Q: Here are the sequences I have.
Target, the thiamine biosynthesis protein ThiS from bacteria: MNNMNTAPQDTIQVNGHPVPLTEGLSVADAVADLTGRDITAAGRAADGRPLGIAVALDHAVVPRSRWSDTLLEANQTVEIVTAVQGG
Starting binder, a 93-residue minibinder: SEKEIIERLIELIKSSGPRAKLVLLKIAAAIWEQLDEKTKKRIEELVEGSPPEVKKEFKEALKQNKKRNISPAEEVEELLDEIEDIARAEREQ

Predicted starting complex, target first:
Amino acid sequence: MNNMNTAPQDTIQVNGHPVPLTEGLSVADAVADLTGRDITAAGRAADGRPLGIAVALDHAVVPRSRWSDTLLEANQTVEIVTAVQGG
Amino acid sequence: SEKEIIERLIELIKSSGPRAKLVLLKIAAAIWEQLDEKTKKRIEELVEGSPPEVKKEFKEALKQNKKRNISPAEEVEELLDEIEDIARAEREQ
Repeated sequence: MNNMNTAPQDTIQVNGHPVPLTEGLSVADAVADLTGRDITAAGRAADGRPLGIAVALDHAVVPRSRWSDTLLEANQTVEIVTAVQGG
Repeated sequence: SEKEIIERLIELIKSSGPRAKLVLLKIAAAIWEQLDEKTKKRIEELVEGSPPEVKKEFKEALKQNKKRNISPAEEVEELLDEIEDIARAEREQ
């Protein structure tokens, strides 16, 4: 039984939208991709100011200090809430 | 202190709009096992006074967070710092 070679393209859900999952993608990467913000390995804005961003992974909040070492897996749901609202 | 952080959490839940409130309740769910009964009751009352969608999200967060622990002191403070900016932006829109 070898279903790994026939699995669908790996995806995650980011704010309700399917996004391709690449190997090694972190919560920090997802935040940077969605927000366009430069985010350091420690999960901080490059300028050192508060980001105004909250993240939940599968309904569990992820503290900023854990973003870069929290890797995403297929079919997870990422909720990113920012001070700037797109709708 | 831990008590001070928990009071800050509750004050933010009371005063926040829907987006920030949902995240704050997920924070409360993440530390639920560490809260005393008085604090749990205060949060539950705030949830009961909220729209049905908020109550549903809180129940789901409690269910998911049984498998996850965060440090209540420093990690909660990080989360609250970010949420204050979100809550402020909601009030100003």
What is this target, and where does the binder sit on it?

A: ThiS is a small bacterial protein that carries sulfur for making thiamine, vitamin B1. The modelled site is a mostly hydrophobic surface with a few charges. It combines strand residues (I53, A54, A56, E79, V81, T82), the loops P50 to G52, D58 to P63 and A83 to Q85, and a short helical stretch at R64 and S65. The binder meets it mainly with its second, fourth and fifth helices.

Q: How firm is the evidence?

A: Every structure and every outcome here is a computer prediction, not a measurement, so whether any of these designs really binds is unknown.

Q: Then take the starting design as the incumbent. On helix 4, the binder's E57 lies near the target's E79, like charge facing like. Is E57Q an upgrade?

A: No, a large predicted downgrade, and the starting design stays. Glutamine removes the negative charge and so the apparent repulsion, yet the model no longer settles on a trustworthy placement. The contacts don't explain why.

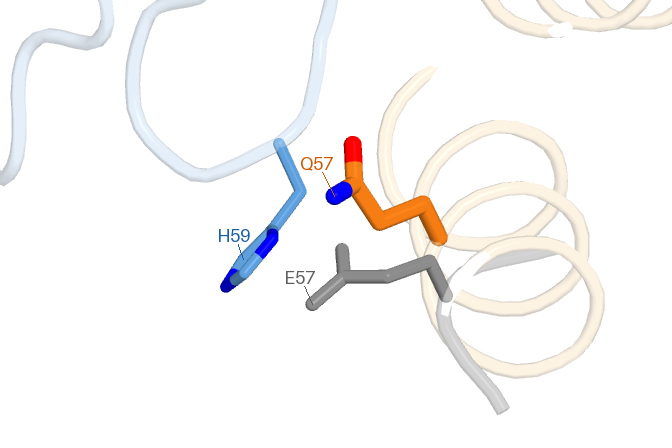
E57Q modelled on the earlier design's pose, with the target's H59. Each close-up shows one of several predicted models, with close polar atoms joined by dashes; the discussion ignores those that don't recur across predictions.

Q: With respect to the target, would you kindly let me know whether the R19M/V23D mutant, altered twice on helix 2, is predicted to improve on the incumbent?

A: No, it is a large step backward in the predictions, and the incumbent stays. R19 packs against the target's V81 and Q85 and hydrogen-bonds to the backbone of T82, while V23 packs on A54 and V81. With both replaced, no reliable pose emerges. An acid at 23 probably suits those hydrophobic neighbours poorly, but the pair can't be separated.

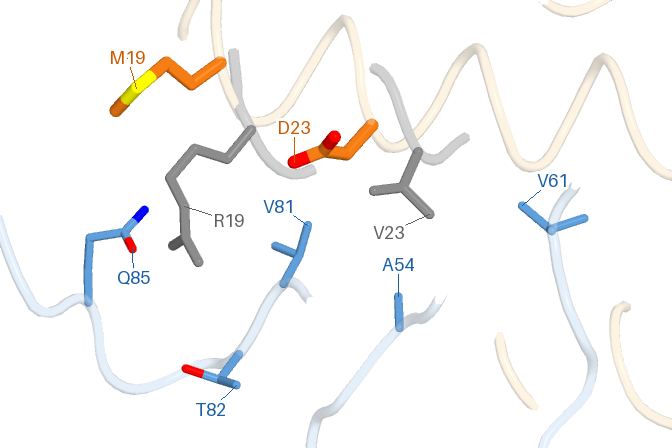
R19M/V23D modelled on the earlier design's pose, with the target's A54, V61, V81, T82 and Q85.

Q: I wonder if you could help me understand the effect of I27R/I86L, on helices 2 and 5, on how well the binder recognises the target.

A: Predicted recognition suffers badly, so the incumbent is unchanged. I27 packs on the target's V61, and I86 on a patch running from G52 and I53 to V81, T82 and A83. The double mutant has no dependable pose. Arginine's charge is probably unwelcome beside V61, though the part played by I86L can't be isolated.

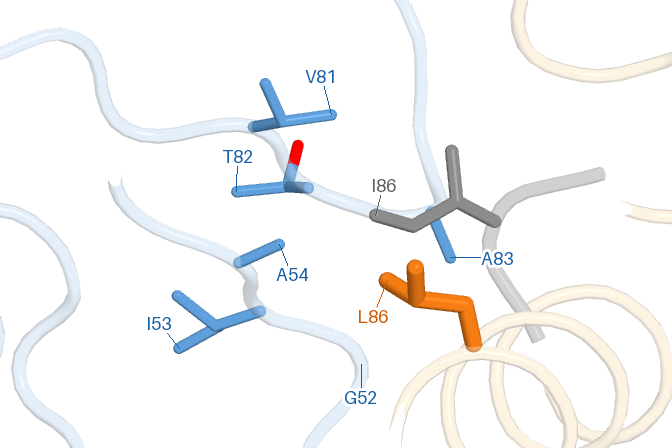
I86L from the double mutant, with the target's G52, I53, A54, V81, T82 and A83.

Q: The binder's L79, on helix 5, packs on V61 and P63. Is L79T an upgrade?

A: No, a predicted downgrade, plain rather than drastic, and it is not carried forward. Threonine still touches V61 but loses P63. Elsewhere, R19 loses its hydrogen bond to T82 and V23 its packing on A54. A likely reason is that threonine, smaller and more polar, covers this hydrophobic patch less well.

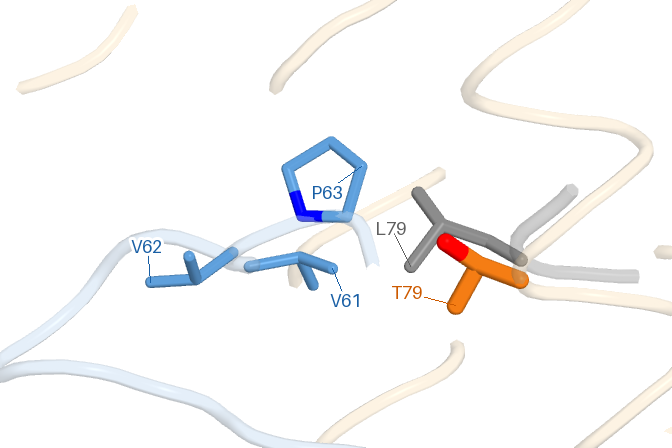
L79T, with the target's V61, V62 and P63.

Q: Would you let me know whether E78R, also on helix 5, is predicted to be an improvement on the incumbent?

A: No, it is a large predicted step backward, and the incumbent stands. E78 hydrogen-bonds to the target's S65 and to the backbone of R64 and S65. Arginine makes no lasting contact, and the binder takes up a different pose. Placing a positive charge near the target's own R64 is a plausible cause.

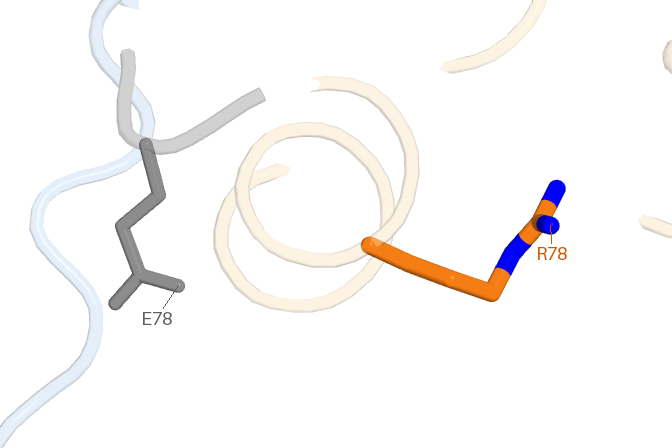
E78R, with the old binder laid onto the new pose and no target residue close enough to draw.

Q: Help me understand what R19I, on helix 2, does to recognition of the target.

A: Recognition improves in the predictions, and R19I becomes the incumbent. The side chain gives up Q85 and its hydrogen bond to T82 but keeps its packing on V81, where a hydrophobic residue plausibly fits better. The pose also shifts: D85 now hydrogen-bonds to the backbone of the target's L51 and G52, while N65 loses A60 and I70 loses P63.

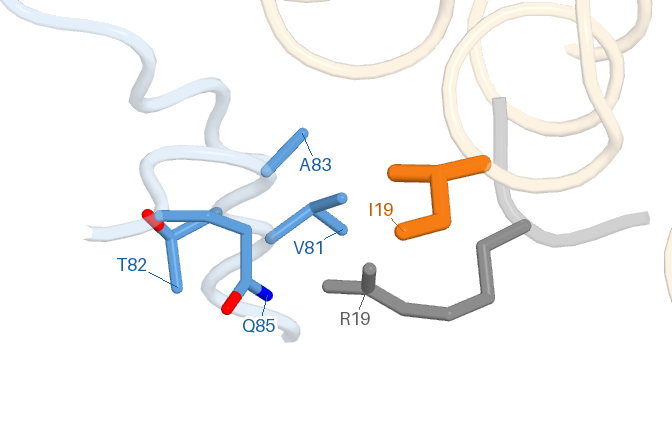
R19I, with the target's V81, T82, A83 and Q85.

Q: Now A89, near the end of helix 5, which only grazes the target's A83 and V84. Is A89L an upgrade?

A: Yes, a predicted upgrade, and it joins R19I in the incumbent. Leucine's contacts are still light, but they now extend to P50 and G52 as well as A83. The larger hydrophobic side chain probably covers a little more of this surface, though such faint contacts explain the gain only in part.

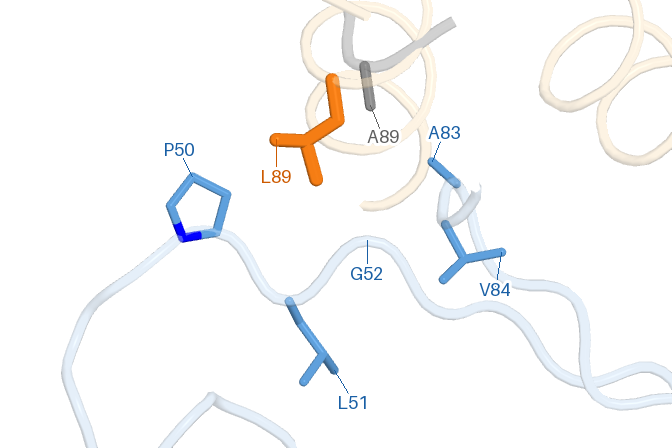
A89L, with the target's P50, L51, G52, A83 and V84.

Q: With respect to the target, is the Q64N mutant, a shortening on helix 4, predicted to improve on the incumbent?

A: No, it comes out roughly equal, so the incumbent stays. Asparagine keeps the packing on the target's H59, although neighbouring E60 loses its own contact there. The two side chains are chemically alike, which may be why little changes.

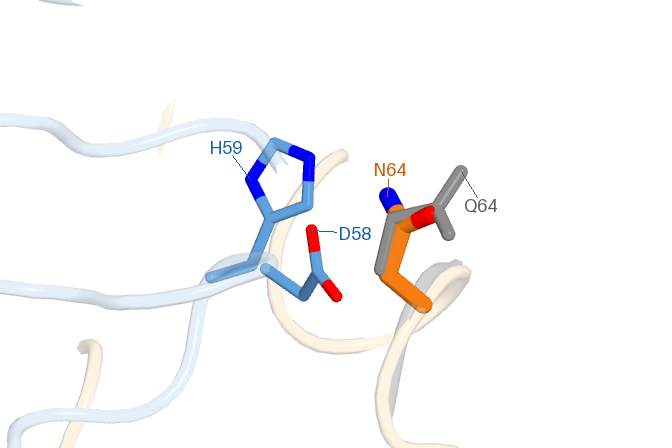
Q64N, with the target's D58 and H59.

Q: What about I83V/D85M, both on helix 5? How does it affect recognition?

A: Predicted recognition looks essentially the same, and the pair is not adopted. I83 only brushes A54, and valine loses even that. D85 gives up its salt bridge with the target's R64 and its hydrogen bonds to the backbone of L51 and G52, while methionine packs on P50 and G52. E78 also gains contact with S65. With gains and losses mixed, neither substitution can be judged alone.

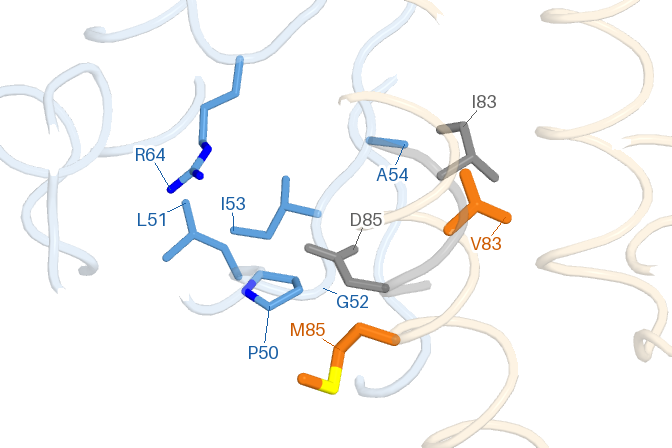
I83V/D85M, with the target's P50, L51, G52, I53, A54 and R64.

Q: Is A61K/L79A an upgrade, with one substitution on helix 4 and the other on helix 5?

A: No, a large predicted downgrade, and it is dropped. A61 lies lightly against H59, and L79 packs on V61 and P63. Neither replacement holds a steady contact, and the pose changes. Alanine is probably too small to fill leucine's place, but the lysine may contribute too.

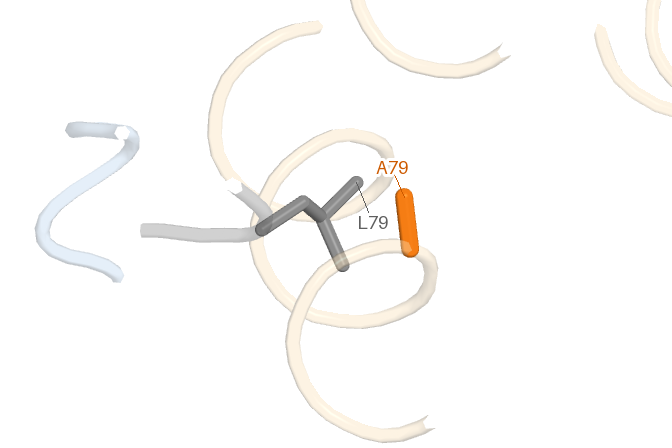
L79A from the double mutant, with the old binder laid onto the new pose and no target residue close enough to draw.

Q: Would you tell me whether D85F, tested alone, is predicted to be an improvement on the incumbent?

A: No, it is a large step backward by prediction, and D85 stays. Phenylalanine packs on P50, L51 and G52 but loses the salt bridge with R64 and the hydrogen bonds to the backbone of L51 and G52. The added packing apparently doesn't make up for the missing acid.

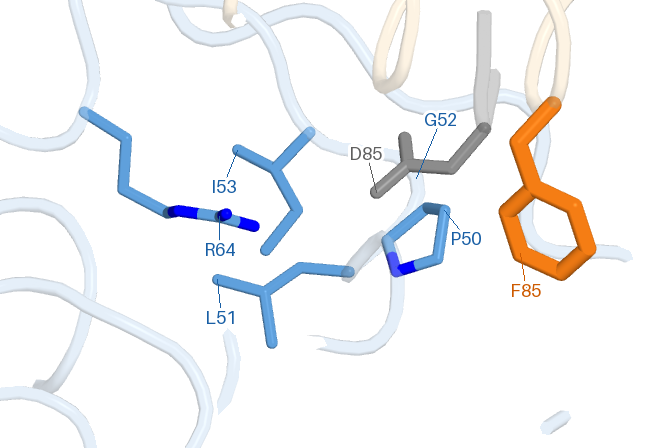
D85F, with the target's P50, L51, G52, I53 and R64.

Q: And D85Q, which stays polar but drops the charge: what does it do to recognition?

A: Predicted recognition suffers badly again, leaving the incumbent in place. Glutamine packs on P50 and G52, but neither the salt bridge with R64 nor the hydrogen bonds to L51 and G52 survive. That suggests polarity alone is not enough beside the positively charged R64.

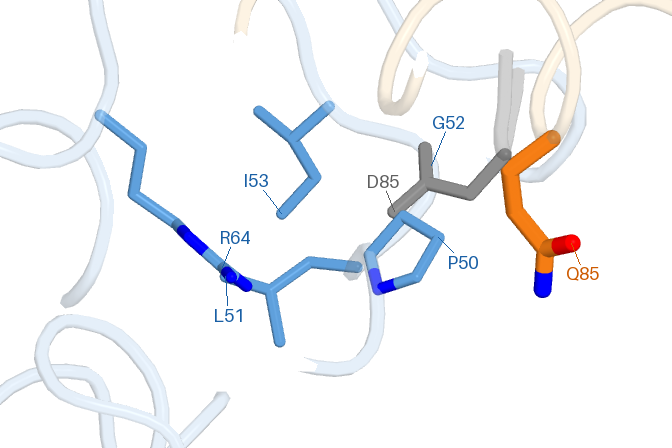
D85Q, with the target's P50, L51, G52, I53 and R64.

Q: Is A61P/R68S an upgrade? One change is on helix 4, the other in the loop after it.

A: No, more of a sidegrade in the predictions, and the incumbent is kept. Proline packs on H59 more firmly than alanine does, while serine loses arginine's slight touch on A60. Both changes sit where contact is light, which may be why the balance hardly moves.

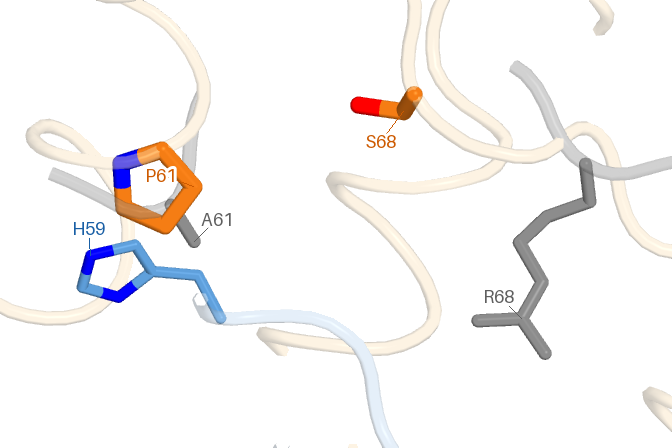
A61P/R68S, with the old binder laid onto the new pose and the target's H59.

Q: Back to the leucine on helix 5. Is the L79W mutant predicted to improve on the incumbent?

A: No, it is a large predicted step backward, so L79 remains. Tryptophan still packs on V61 and P63, but D85 loses its hydrogen bonds to the backbone of L51 and G52. The bulkier ring system may disturb how the rest of the helix sits.

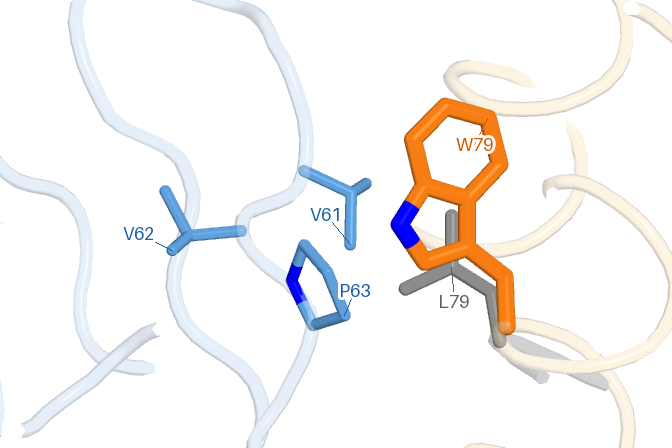
L79W, with the target's V61, V62 and P63.

Q: I wonder what S71M/D85E does to recognition, with a loop residue changed alongside the acid on helix 5.

A: Recognition improves in the predictions, and both substitutions join the incumbent. E85 keeps the salt bridge with R64 and the hydrogen bonds to L51 and G52, and also packs on P50. Glutamate's extra length with the same charge is a likely help. Residue 71 touches nothing steadily before or after, but its share can't be ruled out.

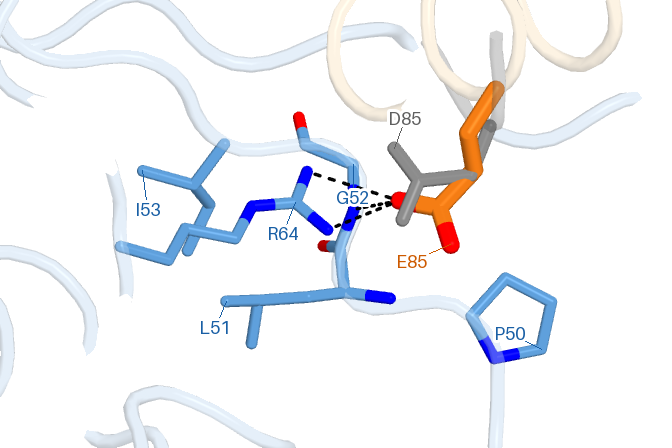
D85E from the double mutant, with the target's P50, L51, G52, I53 and R64.

Q: Is K26E/E85M an upgrade on that?

A: No, a large predicted downgrade, and it is rejected. K26 on helix 2 forms a salt bridge with the target's E79. Glutamate there finds H59 but sets like charge against E79. M85 keeps its packing on P50 but loses the salt bridge and hydrogen bonds. Both charge changes look unfavourable, though their effects can't be told apart.

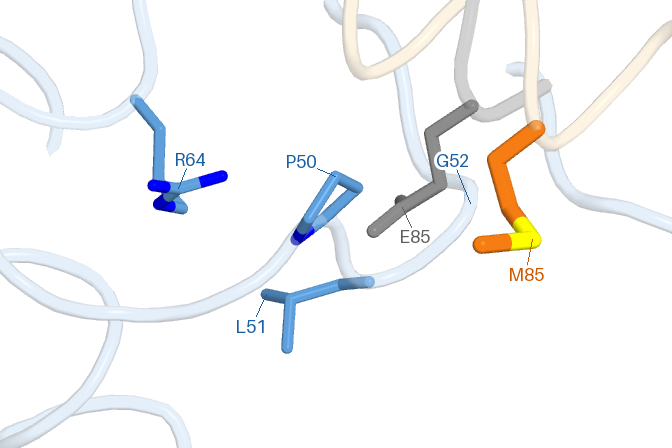
E85M from the double mutant, with the target's P50, L51, G52 and R64.

Q: Would D81E, on helix 5, be a predicted improvement on the incumbent?

A: No, the two are roughly equal, and the incumbent stays. Neither acid makes a steady contact with the target, and the charge is unchanged, so a small effect is unsurprising.

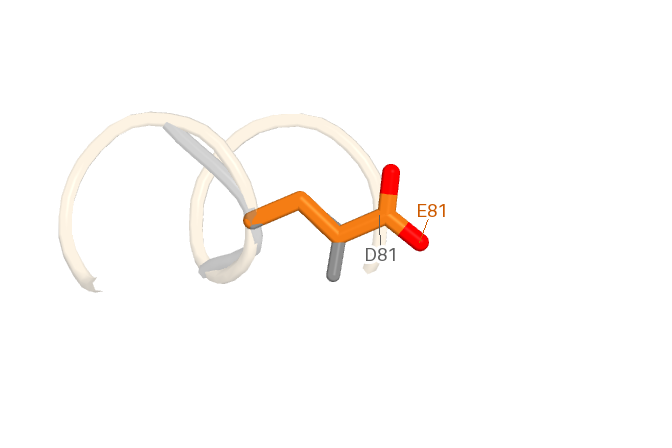
D81E, with no target residue close enough to draw.

Q: How does L89S affect recognition, now that L89 packs on P50?

A: Predicted recognition suffers badly, and L89 stays. Serine loses P50 and only skims A83, while E78 loses its packing on P63. A small polar side chain is probably a poor substitute for leucine on this hydrophobic spot.

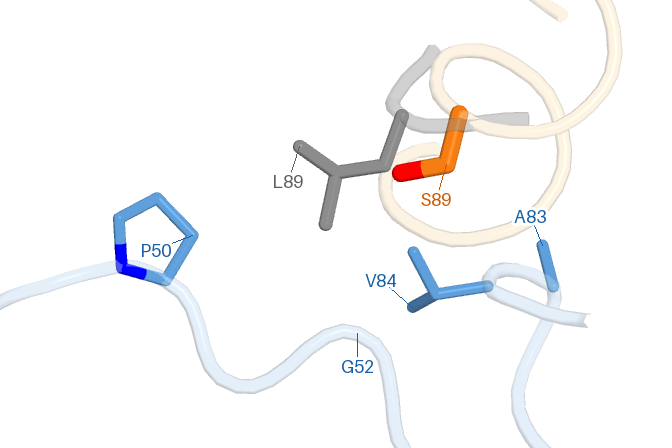
L89S, with the target's P50, G52, A83 and V84.

Q: Is L79F an upgrade?

A: No, a large predicted downgrade, and the incumbent holds. Phenylalanine packs on V61, V62 and P63, yet E78 and E82 both lose their packing on P63. The aromatic ring may fit this place less well than leucine, even with more contact of its own.

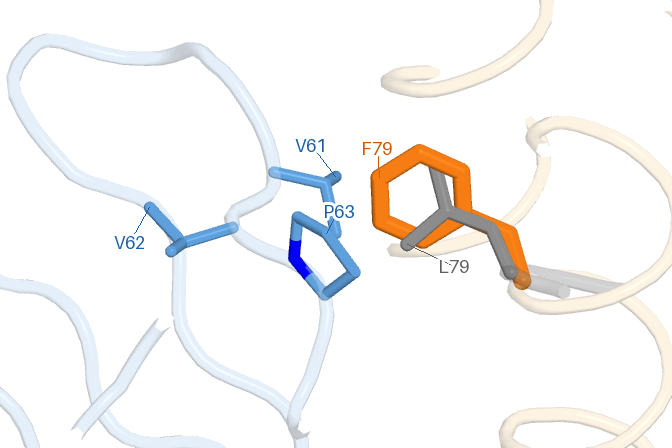
L79F, with the target's V61, V62 and P63.

Q: So which design is best overall?

A: The S71M/D85E mutant, which also carries R19I and A89L. It is predicted to be far better than the starting design, with a confidently modelled interface.
Best design: SEKEIIERLIELIKSSGPIAKLVLLKIAAAIWEQLDEKTKKRIEELVEGSPPEVKKEFKEALKQNKKRNIMPAEEVEELLDEIEEIARLEREQ

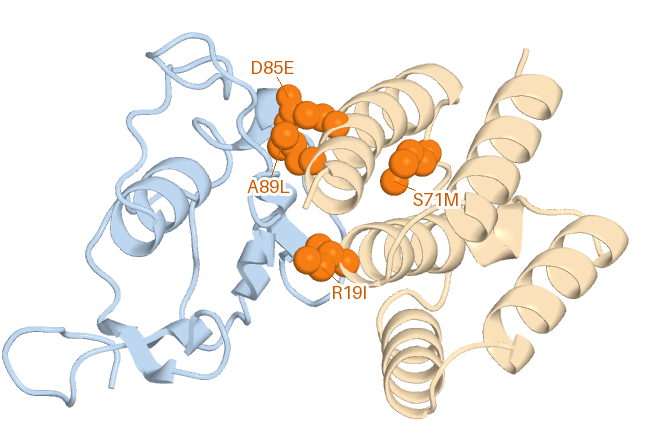
The whole complex, with the target in pale blue, the binder in pale orange and the side chains that differ from the start as orange spheres.

Q: What does this target want from a binder?

A: The predictions favor a hydrophobic core with well-placed charges around it. On helix 5, position 79 wants leucine: threonine, phenylalanine and tryptophan all fare worse, as does alanine in a pair. Position 89 favors leucine over alanine or serine, against P50. Position 85 wants an acid for R64 and the L51 and G52 backbone. Glutamate looks best, though it arrived with S71M; phenylalanine and glutamine fail, and methionine, seen only in pairs, never helps. E78 should not become arginine, and E82, never varied, also pairs with R64.

On helix 2, isoleucine is favored over arginine at 19. V23 and I27 pack on hydrophobic residues, and K26 pairs with E79; charge swaps at these places accompany large losses, but only in double mutants. On helix 4, keep E57, for reasons the contacts don't show, while position 64 tolerates glutamine or asparagine against H59. Above all, avoid trading away the acid at 85 for packing, or assuming that a bigger side chain at 79 must fit better.